Engineer: The target is a bacterial DNA-binding response regulator, or possibly one domain of it: MVPRVLIVDDHAAFRSFAHRVLVADGLVVVGEAADGAAAIAAAPRLRPDVVLLDVGLPDMDGFAVAAALDAQDEAPAVVLVSSRSRDDYGSLVDASSAVGFIAKSALSGDLVRRLLEPGR

The starting design is an 81-residue minibinder: SQLRRDVRKFLGYIKGFFEEAKAAGKLNDDARNFIKEVLIALAKKLVEDEGLYQRIRRILEEPTAEALARVIRILEEVLAQ

Here is the predicted structure of the unmutated complex.
């Protein structure tokens, strides 16, 4: 089954780049959102398998968006993305409901797929 | 090494994005700053020579299309070693 992705980031350049990378790697992008409120509203309609979620959104803390998505019926998996490293967030990533974290400079569809796979 | 394979693949992604944005006239401030951030991050992973790394950072102080293209070429050369 091909993962269906919702891209959430306030920068159009990143959304366009991420769309291209994910499609090139065989994933399906079902939508984009520019802020947290839009992402929370779109997820029930689009029913993505995974939300690629920027931590630094203009309206909401990305960790708060992840929690809101997790609270929905049929919650999508959340993969956090940031221009900062995973280590800069310390325990916040582990305390979140996200299934993983990817630096924007390391984004690939293969890594997204691996984060969606049941335990190894 | 897996690091070099990953960097090579991602540099290909960012080069493609850069060339498409430039050709479409969409290489605006947002796009140039995003490409700059990626190139600095890739250089940090790949470039062992501190002098070269600092040169890359100086080139990117003003991330013009020419500066971005130049750093992409530098990183391609490093990967070819």
């Amino acid at each position: 089954m091909v993962p269906r992705v919702l891209i959430v980031d306030d920068h159009a350049a990143f959304r366009s780049f991420a769309h291209r990378v994910l499609v090139a790697d065989g994933l399906v992008v079902v939508g984009e959102a520019a802020d947290g409120a839009a992402a929370i509203a779109a997820a029930p309609r689009l029913r993505p398998d995974v939300v690629l979620l920027d931590v630094g959104l203009p309206d909401m803390d990305g960790f708060a968006v992840a929690a809101a998505l997790d609270a929905q019926d049929e919650a999508p998996a959340v993969v956090l993305v940031s221009s900062r490293s995973r280590d800069d967030y310390g325990s916040l990533v582990d305390a979140s409901s996200a299934v993983g974290f990817i630096a924007k400079s390391a984004l690939s569809g293969d890594l997204v797929r691996r984060l969606l796979e049941p335990g190894r | 090494s897996q690091l070099r394979r990953d960097v090579r693949k991602f540099l290909g992604y960012i080069k493609g994005f850069f060339e498409e944005a430039k050709a479409a006239g969409k290489l605006n401030d947002d796009a140039r700053n995003f490409i700059k951030e990626v190139l600095i991050a890739l250089a940090k992973k790949l470039v062992e020579d501190e002098g070269l790394y600092q040169r890359i950072r100086r080139i990117l102080e003003e991330p013009t299309a020419e500066a971005l293209a130049r750093v992409i070429r530098i990183l391609e050369e490093v990967l070819a070693q």

Where do they meet?

Analyst: The structures and every shift in binding discussed here are predictions, not measurements. The target's Phe17 is surrounded by Phe10, Tyr13, Ile14 and Phe17 from the binder's first helix and Phe34 from its second. Note that both chains have a Phe17. Around this cluster, binder Lys9 and Glu20 form salt bridges with target Asp110 and Arg20 respectively, while binder Asp30 hydrogen-bonds to target His11 and the backbone just after it.

Engineer: If binder Asp30 were changed to Glu, would the design lose grip on the target?

Analyst: Yes, its predicted grip loosens. Asp hydrogen-bonds to target His11 and the backbone of Ala12 and Ala13. Glu keeps the backbone bonds but only rests against His11, and binder Glu20 loses its packing with target Arg20. The charge is unchanged, so the extra methylene probably spoils the fit.

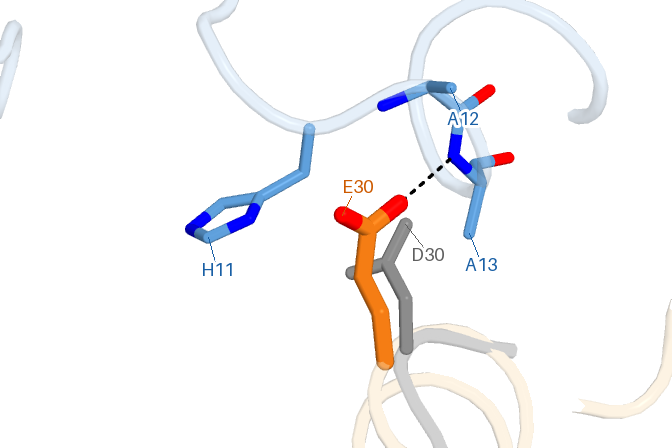
Binder Asp30 to Glu, with the old side chain gray, the new one orange, and target His11, Ala12 and Ala13 blue. In every panel, a dashed line is a polar contact in that particular model; the text follows the consensus of the predictions, so the two can differ.

Engineer: Does the design bind better with Asp30 to Gln?

Analyst: No, it is predicted to be far worse. This candidate has no reliable placement on the target, so its contacts cannot be read. Gln is both longer and neutral, and the start of a target helix, with its exposed backbone NH groups, plausibly prefers a carboxylate.

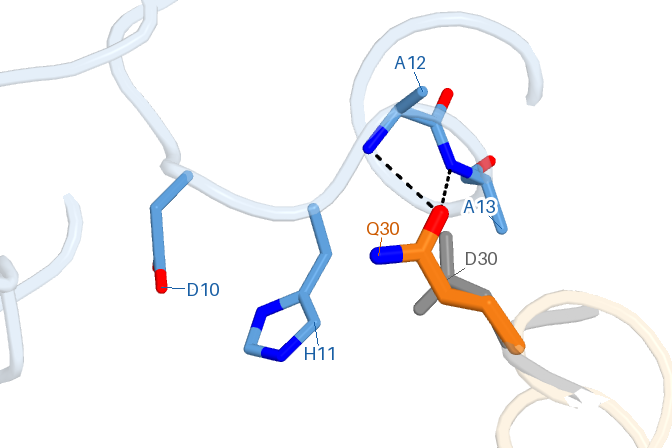
Binder Asp30 to Gln beside target Asp10, His11, Ala12 and Ala13.

Engineer: What verdict would you give Thr64 to Ser?

Analyst: Neutral; computed binding is flat. The position lies in a binder loop, where neither side chain makes lasting contact with the target. Thr stays.

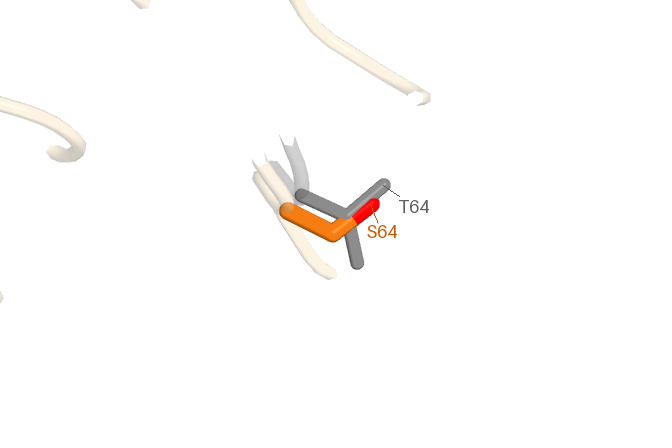
Binder Thr64 to Ser, with no target residue near enough to draw.

Engineer: Would binder Phe17 to Ser tighten or loosen the grip?

Analyst: Loosen it greatly, by prediction. The ring lies against target Ala13, Ser16 and Phe17. Ser still meets target Phe17 and bonds to the Ala13 backbone, but the binder shifts, and its Phe10 leaves target Ser105, Ala106 and Leu107. New contacts from binder Tyr13 and Glu20 apparently cannot make up for that.

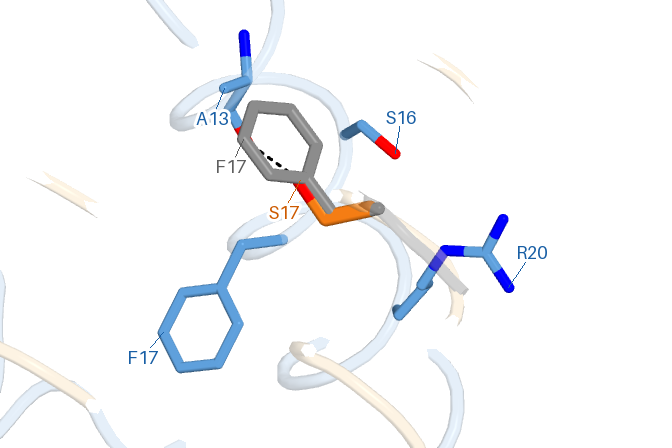
Binder Phe17 to Ser near target Ala13, Ser16, Phe17 and Arg20, with the old binder overlaid on the new pose.

Engineer: Classify the effect of binder Phe17 to Gln on binding.

Analyst: Sharply decreased in the predictions, with no dependable bound arrangement. Gln has more reach than Ser, but its polar amide is probably a poor substitute for a broad nonpolar face against the target helix.

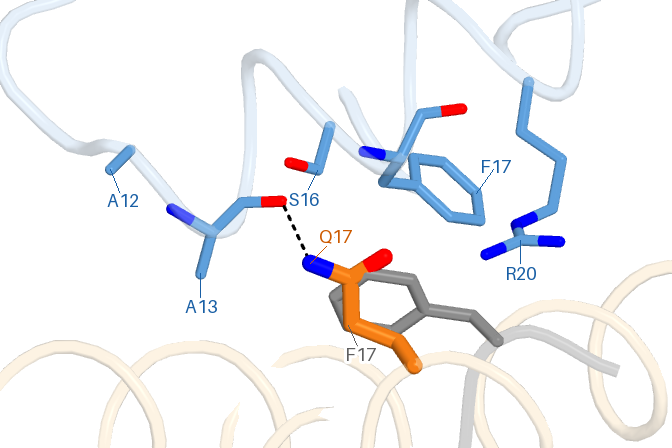
Binder Phe17 to Gln with target Ala12, Ala13, Ser16, Phe17 and Arg20.

Engineer: How does binder Phe17 to Leu compare with the running best?

Analyst: It is expected to underperform by a wide margin, and how it would dock is uncertain. Leu is nonpolar too, which suggests that the size and flat shape of the ring matter as well as its hydrophobicity.

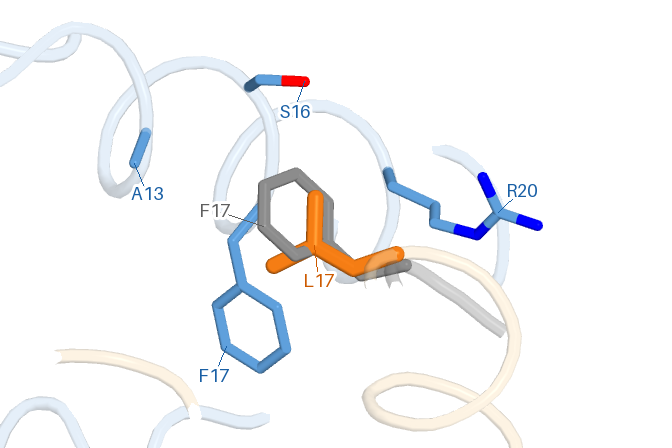
Binder Phe17 to Leu with target Ala13, Ser16, Phe17 and Arg20.

Engineer: Would a candidate with Lys45 to Leu lose grip?

Analyst: Yes, its modelled grip loosens a great deal. Lys45, in the binder's second helix, only grazes target Ser105 and Ala106. Leu makes no persistent contact, and binder Glu20 stops leaning on target Arg20. These small differences do not explain so large a loss.

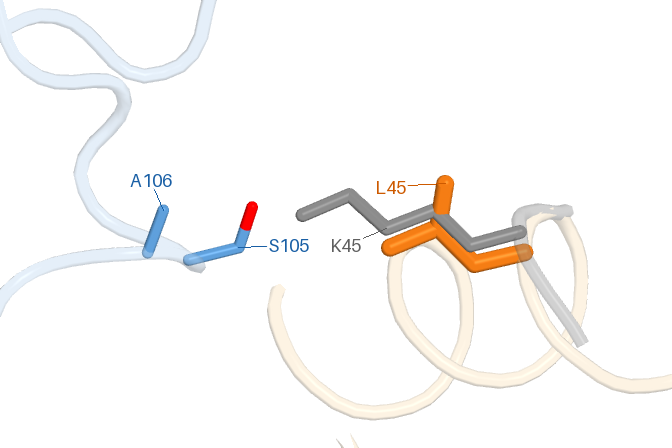
Binder Lys45 to Leu near target Ser105 and Ala106.

Engineer: Is binding better with Ile14 to Ser?

Analyst: No, it is predicted to be worse. Ile sits against target Phe17, which Ser hardly reaches. Binder Asp30 gains contact with target Ala13, but the lost nonpolar cover around the ring likely matters more. The starting design remains the running best.

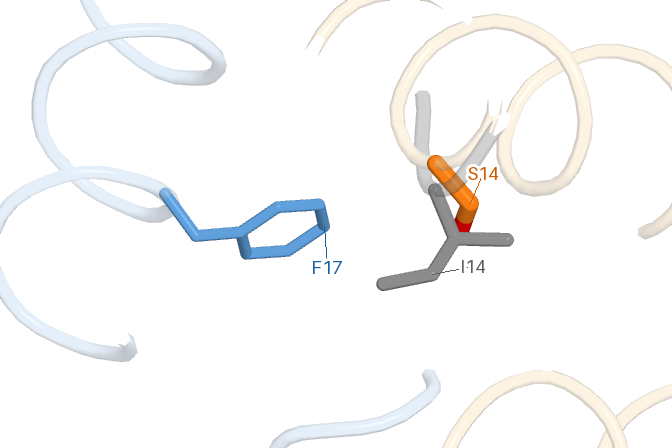
Binder Ile14 to Ser beside target Phe17.

Engineer: What is your verdict on Phe10 to Thr?

Analyst: Favourable; predicted binding goes up greatly. Phe spreads across target Phe17, Ser105, Ala106 and Leu107, whereas Thr hydrogen-bonds to the Ser105 backbone. Binder Tyr13, Asp30 and Phe34 gain contact with target Ser108, Ala13 and Lys104 respectively, though binder Glu20 loses its packing with target Arg20. A small hydroxyl side chain may let the surfaces settle together while satisfying a backbone group. This candidate becomes the running best.

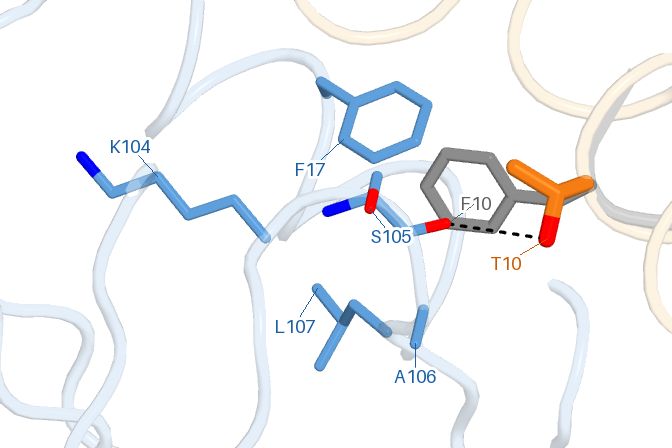
Binder Phe10 to Thr with target Phe17, Lys104, Ser105, Ala106 and Leu107.

Engineer: On that design, would Tyr13 to Lys tighten or loosen the grip?

Analyst: Loosen it, according to the prediction. Lys still lies along target Phe17 and Val21, replaces the hydrogen bond to target Asp25 with a salt bridge, and adds a backbone hydrogen bond with target Arg20. However, the contact with target Ser108 goes, as does the bridge from binder Lys9 to target Asp110. A new charge pair need not be a net gain.

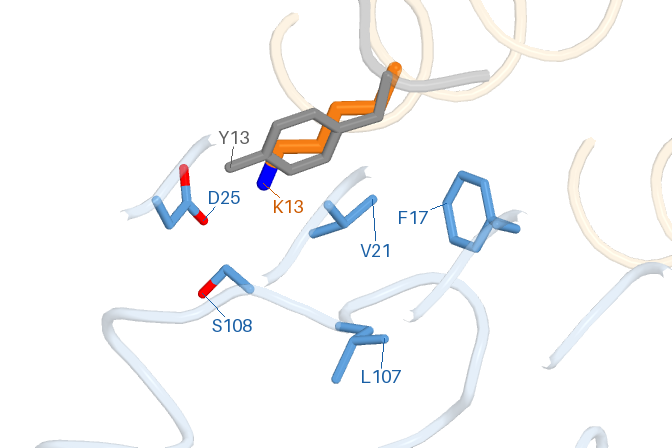
Binder Tyr13 to Lys with target Phe17, Val21, Asp25, Leu107 and Ser108.

Engineer: Is binding increased, decreased or unchanged by Thr10 to Ser?

Analyst: Increased, as computed. Ser makes the same hydrogen bond to the backbone of target Ser105, so the contacts do not account for the gain. Perhaps the hydroxyl fits more easily without Thr's methyl group. Ser10 is carried forward in the running best.

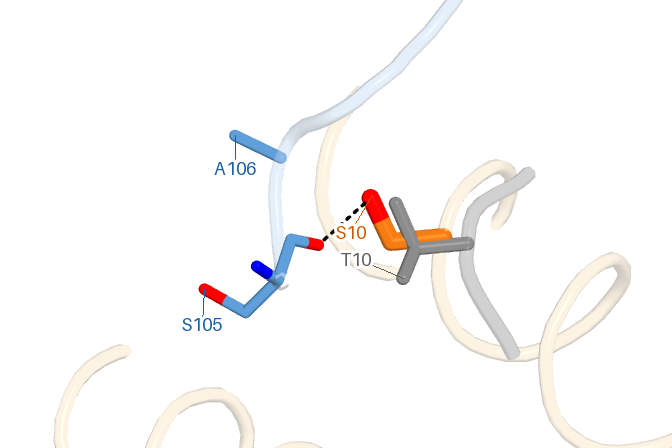
Binder Thr10 to Ser beside target Ser105 and Ala106.

Engineer: Evaluate Asp30 to Met against the running best.

Analyst: It is predicted to underperform. Met lies over target His11, Ala12 and Ala13 but makes none of Asp's hydrogen bonds. Binder Tyr13 gains packing with target Asp25, and binder Gly16 a backbone bond to target Arg20, yet these seem not to repay covering polar groups without bonding to them.

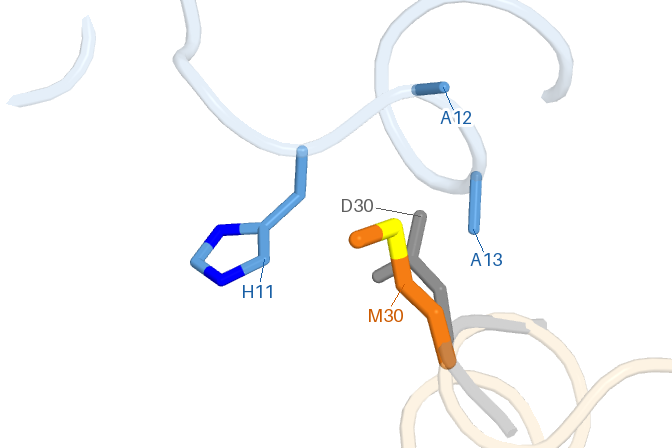
Binder Asp30 to Met with target His11, Ala12 and Ala13.

Engineer: If Glu37 were changed to Ser, would the binder lose grip?

Analyst: No, its expected grip stays about the same. Glu37, in the second helix, only brushes target Ser83, and Ser has no stable contact, so there seems little to lose. The change is not kept.

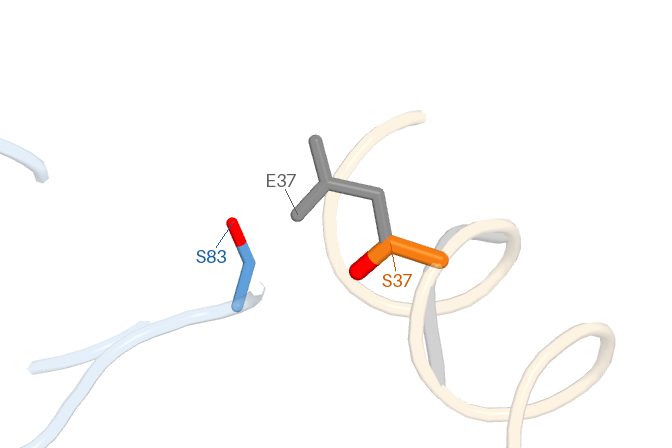
Binder Glu37 to Ser near target Ser83.

Engineer: Does the design bind better with Ile14 to Arg?

Analyst: No, the prediction is far worse, and no trustworthy complex emerges. A long, charged side chain is probably hard to accommodate where Ile meets target Phe17. Together with the Ser result, this points to a need for nonpolar bulk here.

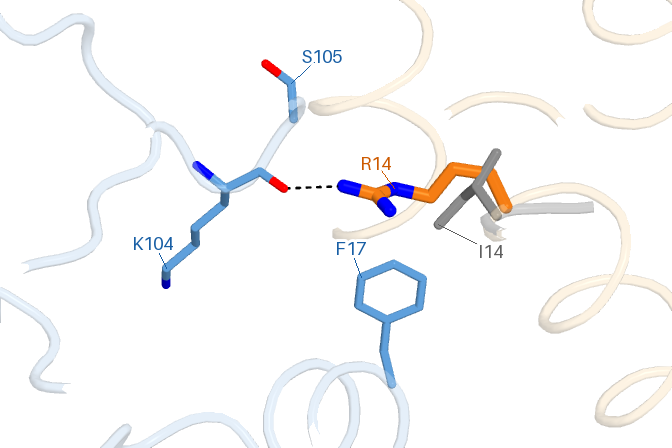
Binder Ile14 to Arg with target Phe17, Lys104 and Ser105.

Engineer: What verdict does Glu20 to Gln get?

Analyst: Neutral; modelled binding is flat. The salt bridge to target Arg20 gives way to a hydrogen bond and close contact with the same residue. A neutral polar partner appears to serve about as well as a charged one. The running best keeps Glu.

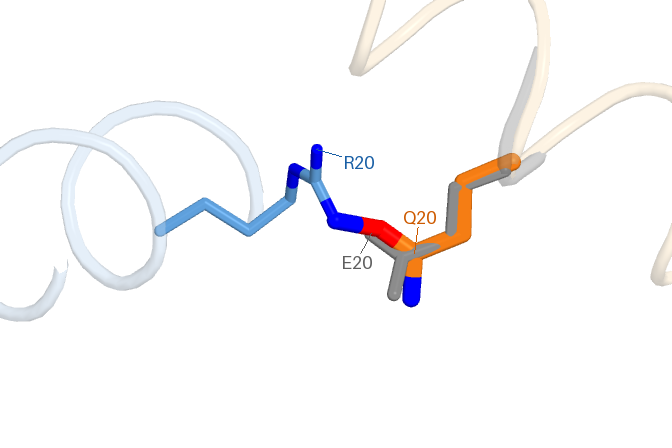
Binder Glu20 to Gln beside target Arg20.

Engineer: Would Phe34 to Ile tighten or loosen the grip?

Analyst: Loosen it substantially, in the prediction. Phe touches target Phe14, Phe17 and Lys104; Ile keeps both rings but trades Lys104 for Ala13. Elsewhere, binder Ser10 and Asp30 lose their bonds to the backbone of target Ser105 and Ala12 respectively, and binder Tyr13 leaves target Phe17, although binder Lys9 gains a bridge to target Asp25. The larger, flatter side chain may hold the whole interface in register.

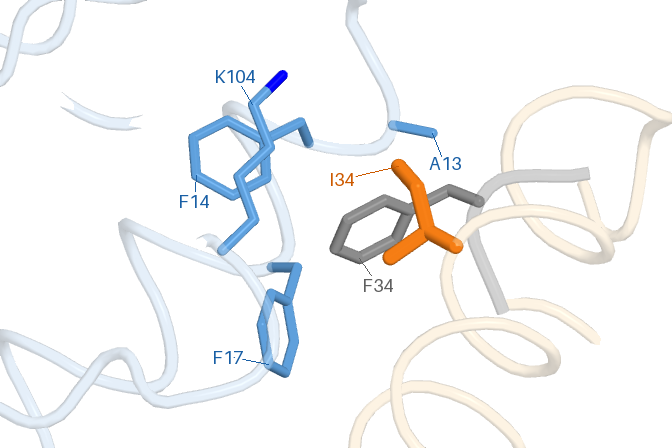
Binder Phe34 to Ile with target Ala13, Phe14, Phe17 and Lys104.

Engineer: Classify the effect of Glu37 to Ala.

Analyst: Predicted binding is essentially unchanged. The faint contact with target Ser83 disappears, as it does with Ser, again suggesting that this side chain contributes little. Glu stays.

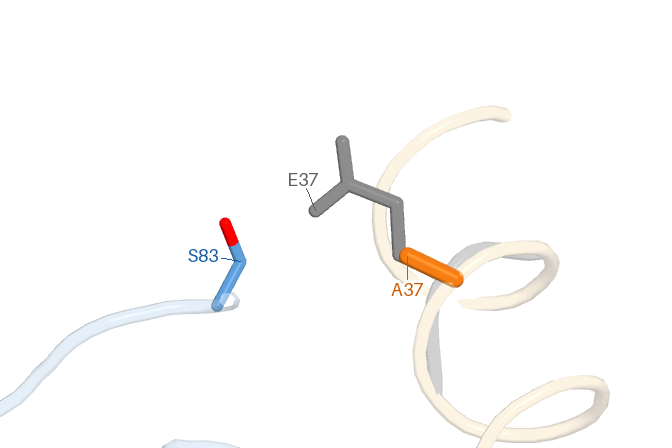
Binder Glu37 to Ala near target Ser83.

Engineer: Evaluate Tyr13 to Lys now that the running best carries Ser10.

Analyst: It is expected to roughly match the running best. Lys retains Tyr's contacts with target Phe17, Val21 and Ser108 but has no bond to target Asp25, and binder Lys9 again loses target Asp110. Keeping the Ser108 contact may be why the change is tolerated here but costly alongside binder Thr10. Tyr is retained.

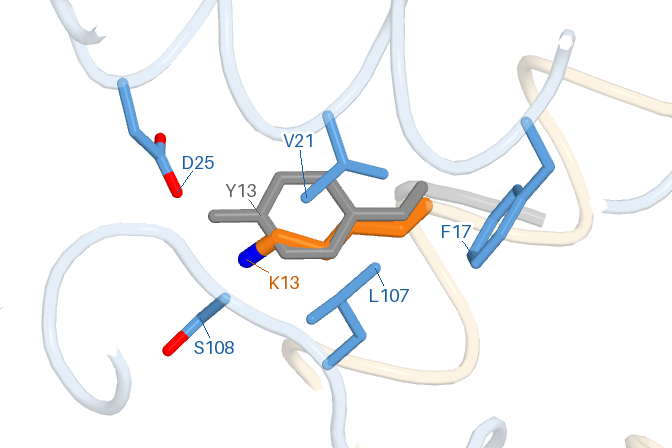
Binder Tyr13 to Lys among target Phe17, Val21, Asp25, Leu107 and Ser108.

Engineer: Would changing binder Phe17 to Arg cost it grip?

Analyst: Yes, the computed grip loosens severely, leaving no well-defined binding position. Arg puts a flexible, charged group where the ring meets target Ala13, Ser16 and Phe17. Like Ser, Gln and Leu, it presumably cannot reproduce that aromatic fit.

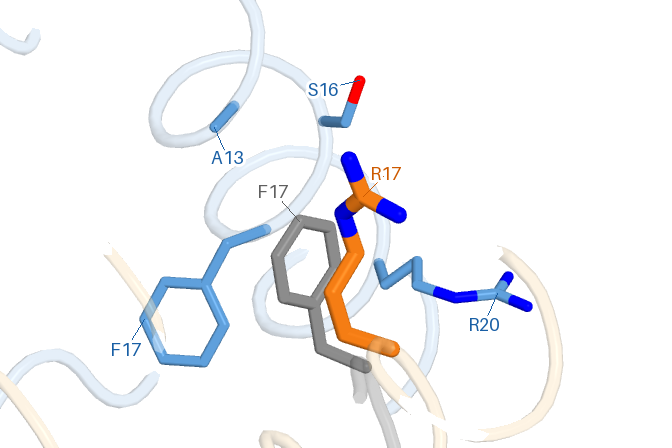
Binder Phe17 to Arg with target Ala13, Ser16, Phe17 and Arg20.

Engineer: Which design is best overall?

Analyst: The starting design with Phe10 to Ser, reached by way of Thr. It is predicted to bind far better than the start, and its interface is modelled with confidence: SQLRRDVRKSLGYIKGFFEEAKAAGKLNDDARNFIKEVLIALAKKLVEDEGLYQRIRRILEEPTAEALARVIRILEEVLAQ

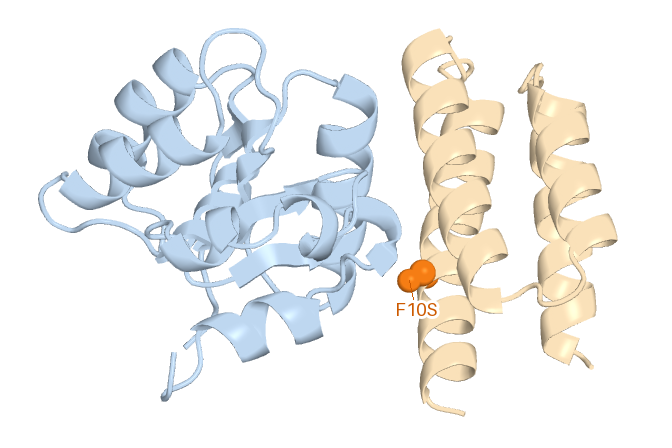
The final complex, with the target pale blue, the binder pale orange and the side chain from Phe10 to Ser as orange spheres.

Engineer: What does this target want from a binder?

Analyst: The predictions favour a nonpolar cluster around target Phe17, with Phe at binder positions 17 and 34 and Ile at 14. Short polar side chains flank it. Binder Asp30 bonds to target His11 and the adjoining backbone, and a small hydroxyl residue at binder position 10, preferably Ser, bonds to the backbone of target Ser105, a residue that binder Val38 also touches.

There is more freedom at binder positions 37 and 64, and at 20, where Gln can replace Glu. Tyr is the safer choice at 13, since tolerance of Lys depends on the neighbouring sequence. Binder Lys45 is worth keeping, though the reason is unclear. The predictions argue against a bulky ring at binder position 10, polar or charged residues at 14, longer side chains at 30, and giving up the aromatic ring at either 17 or 34.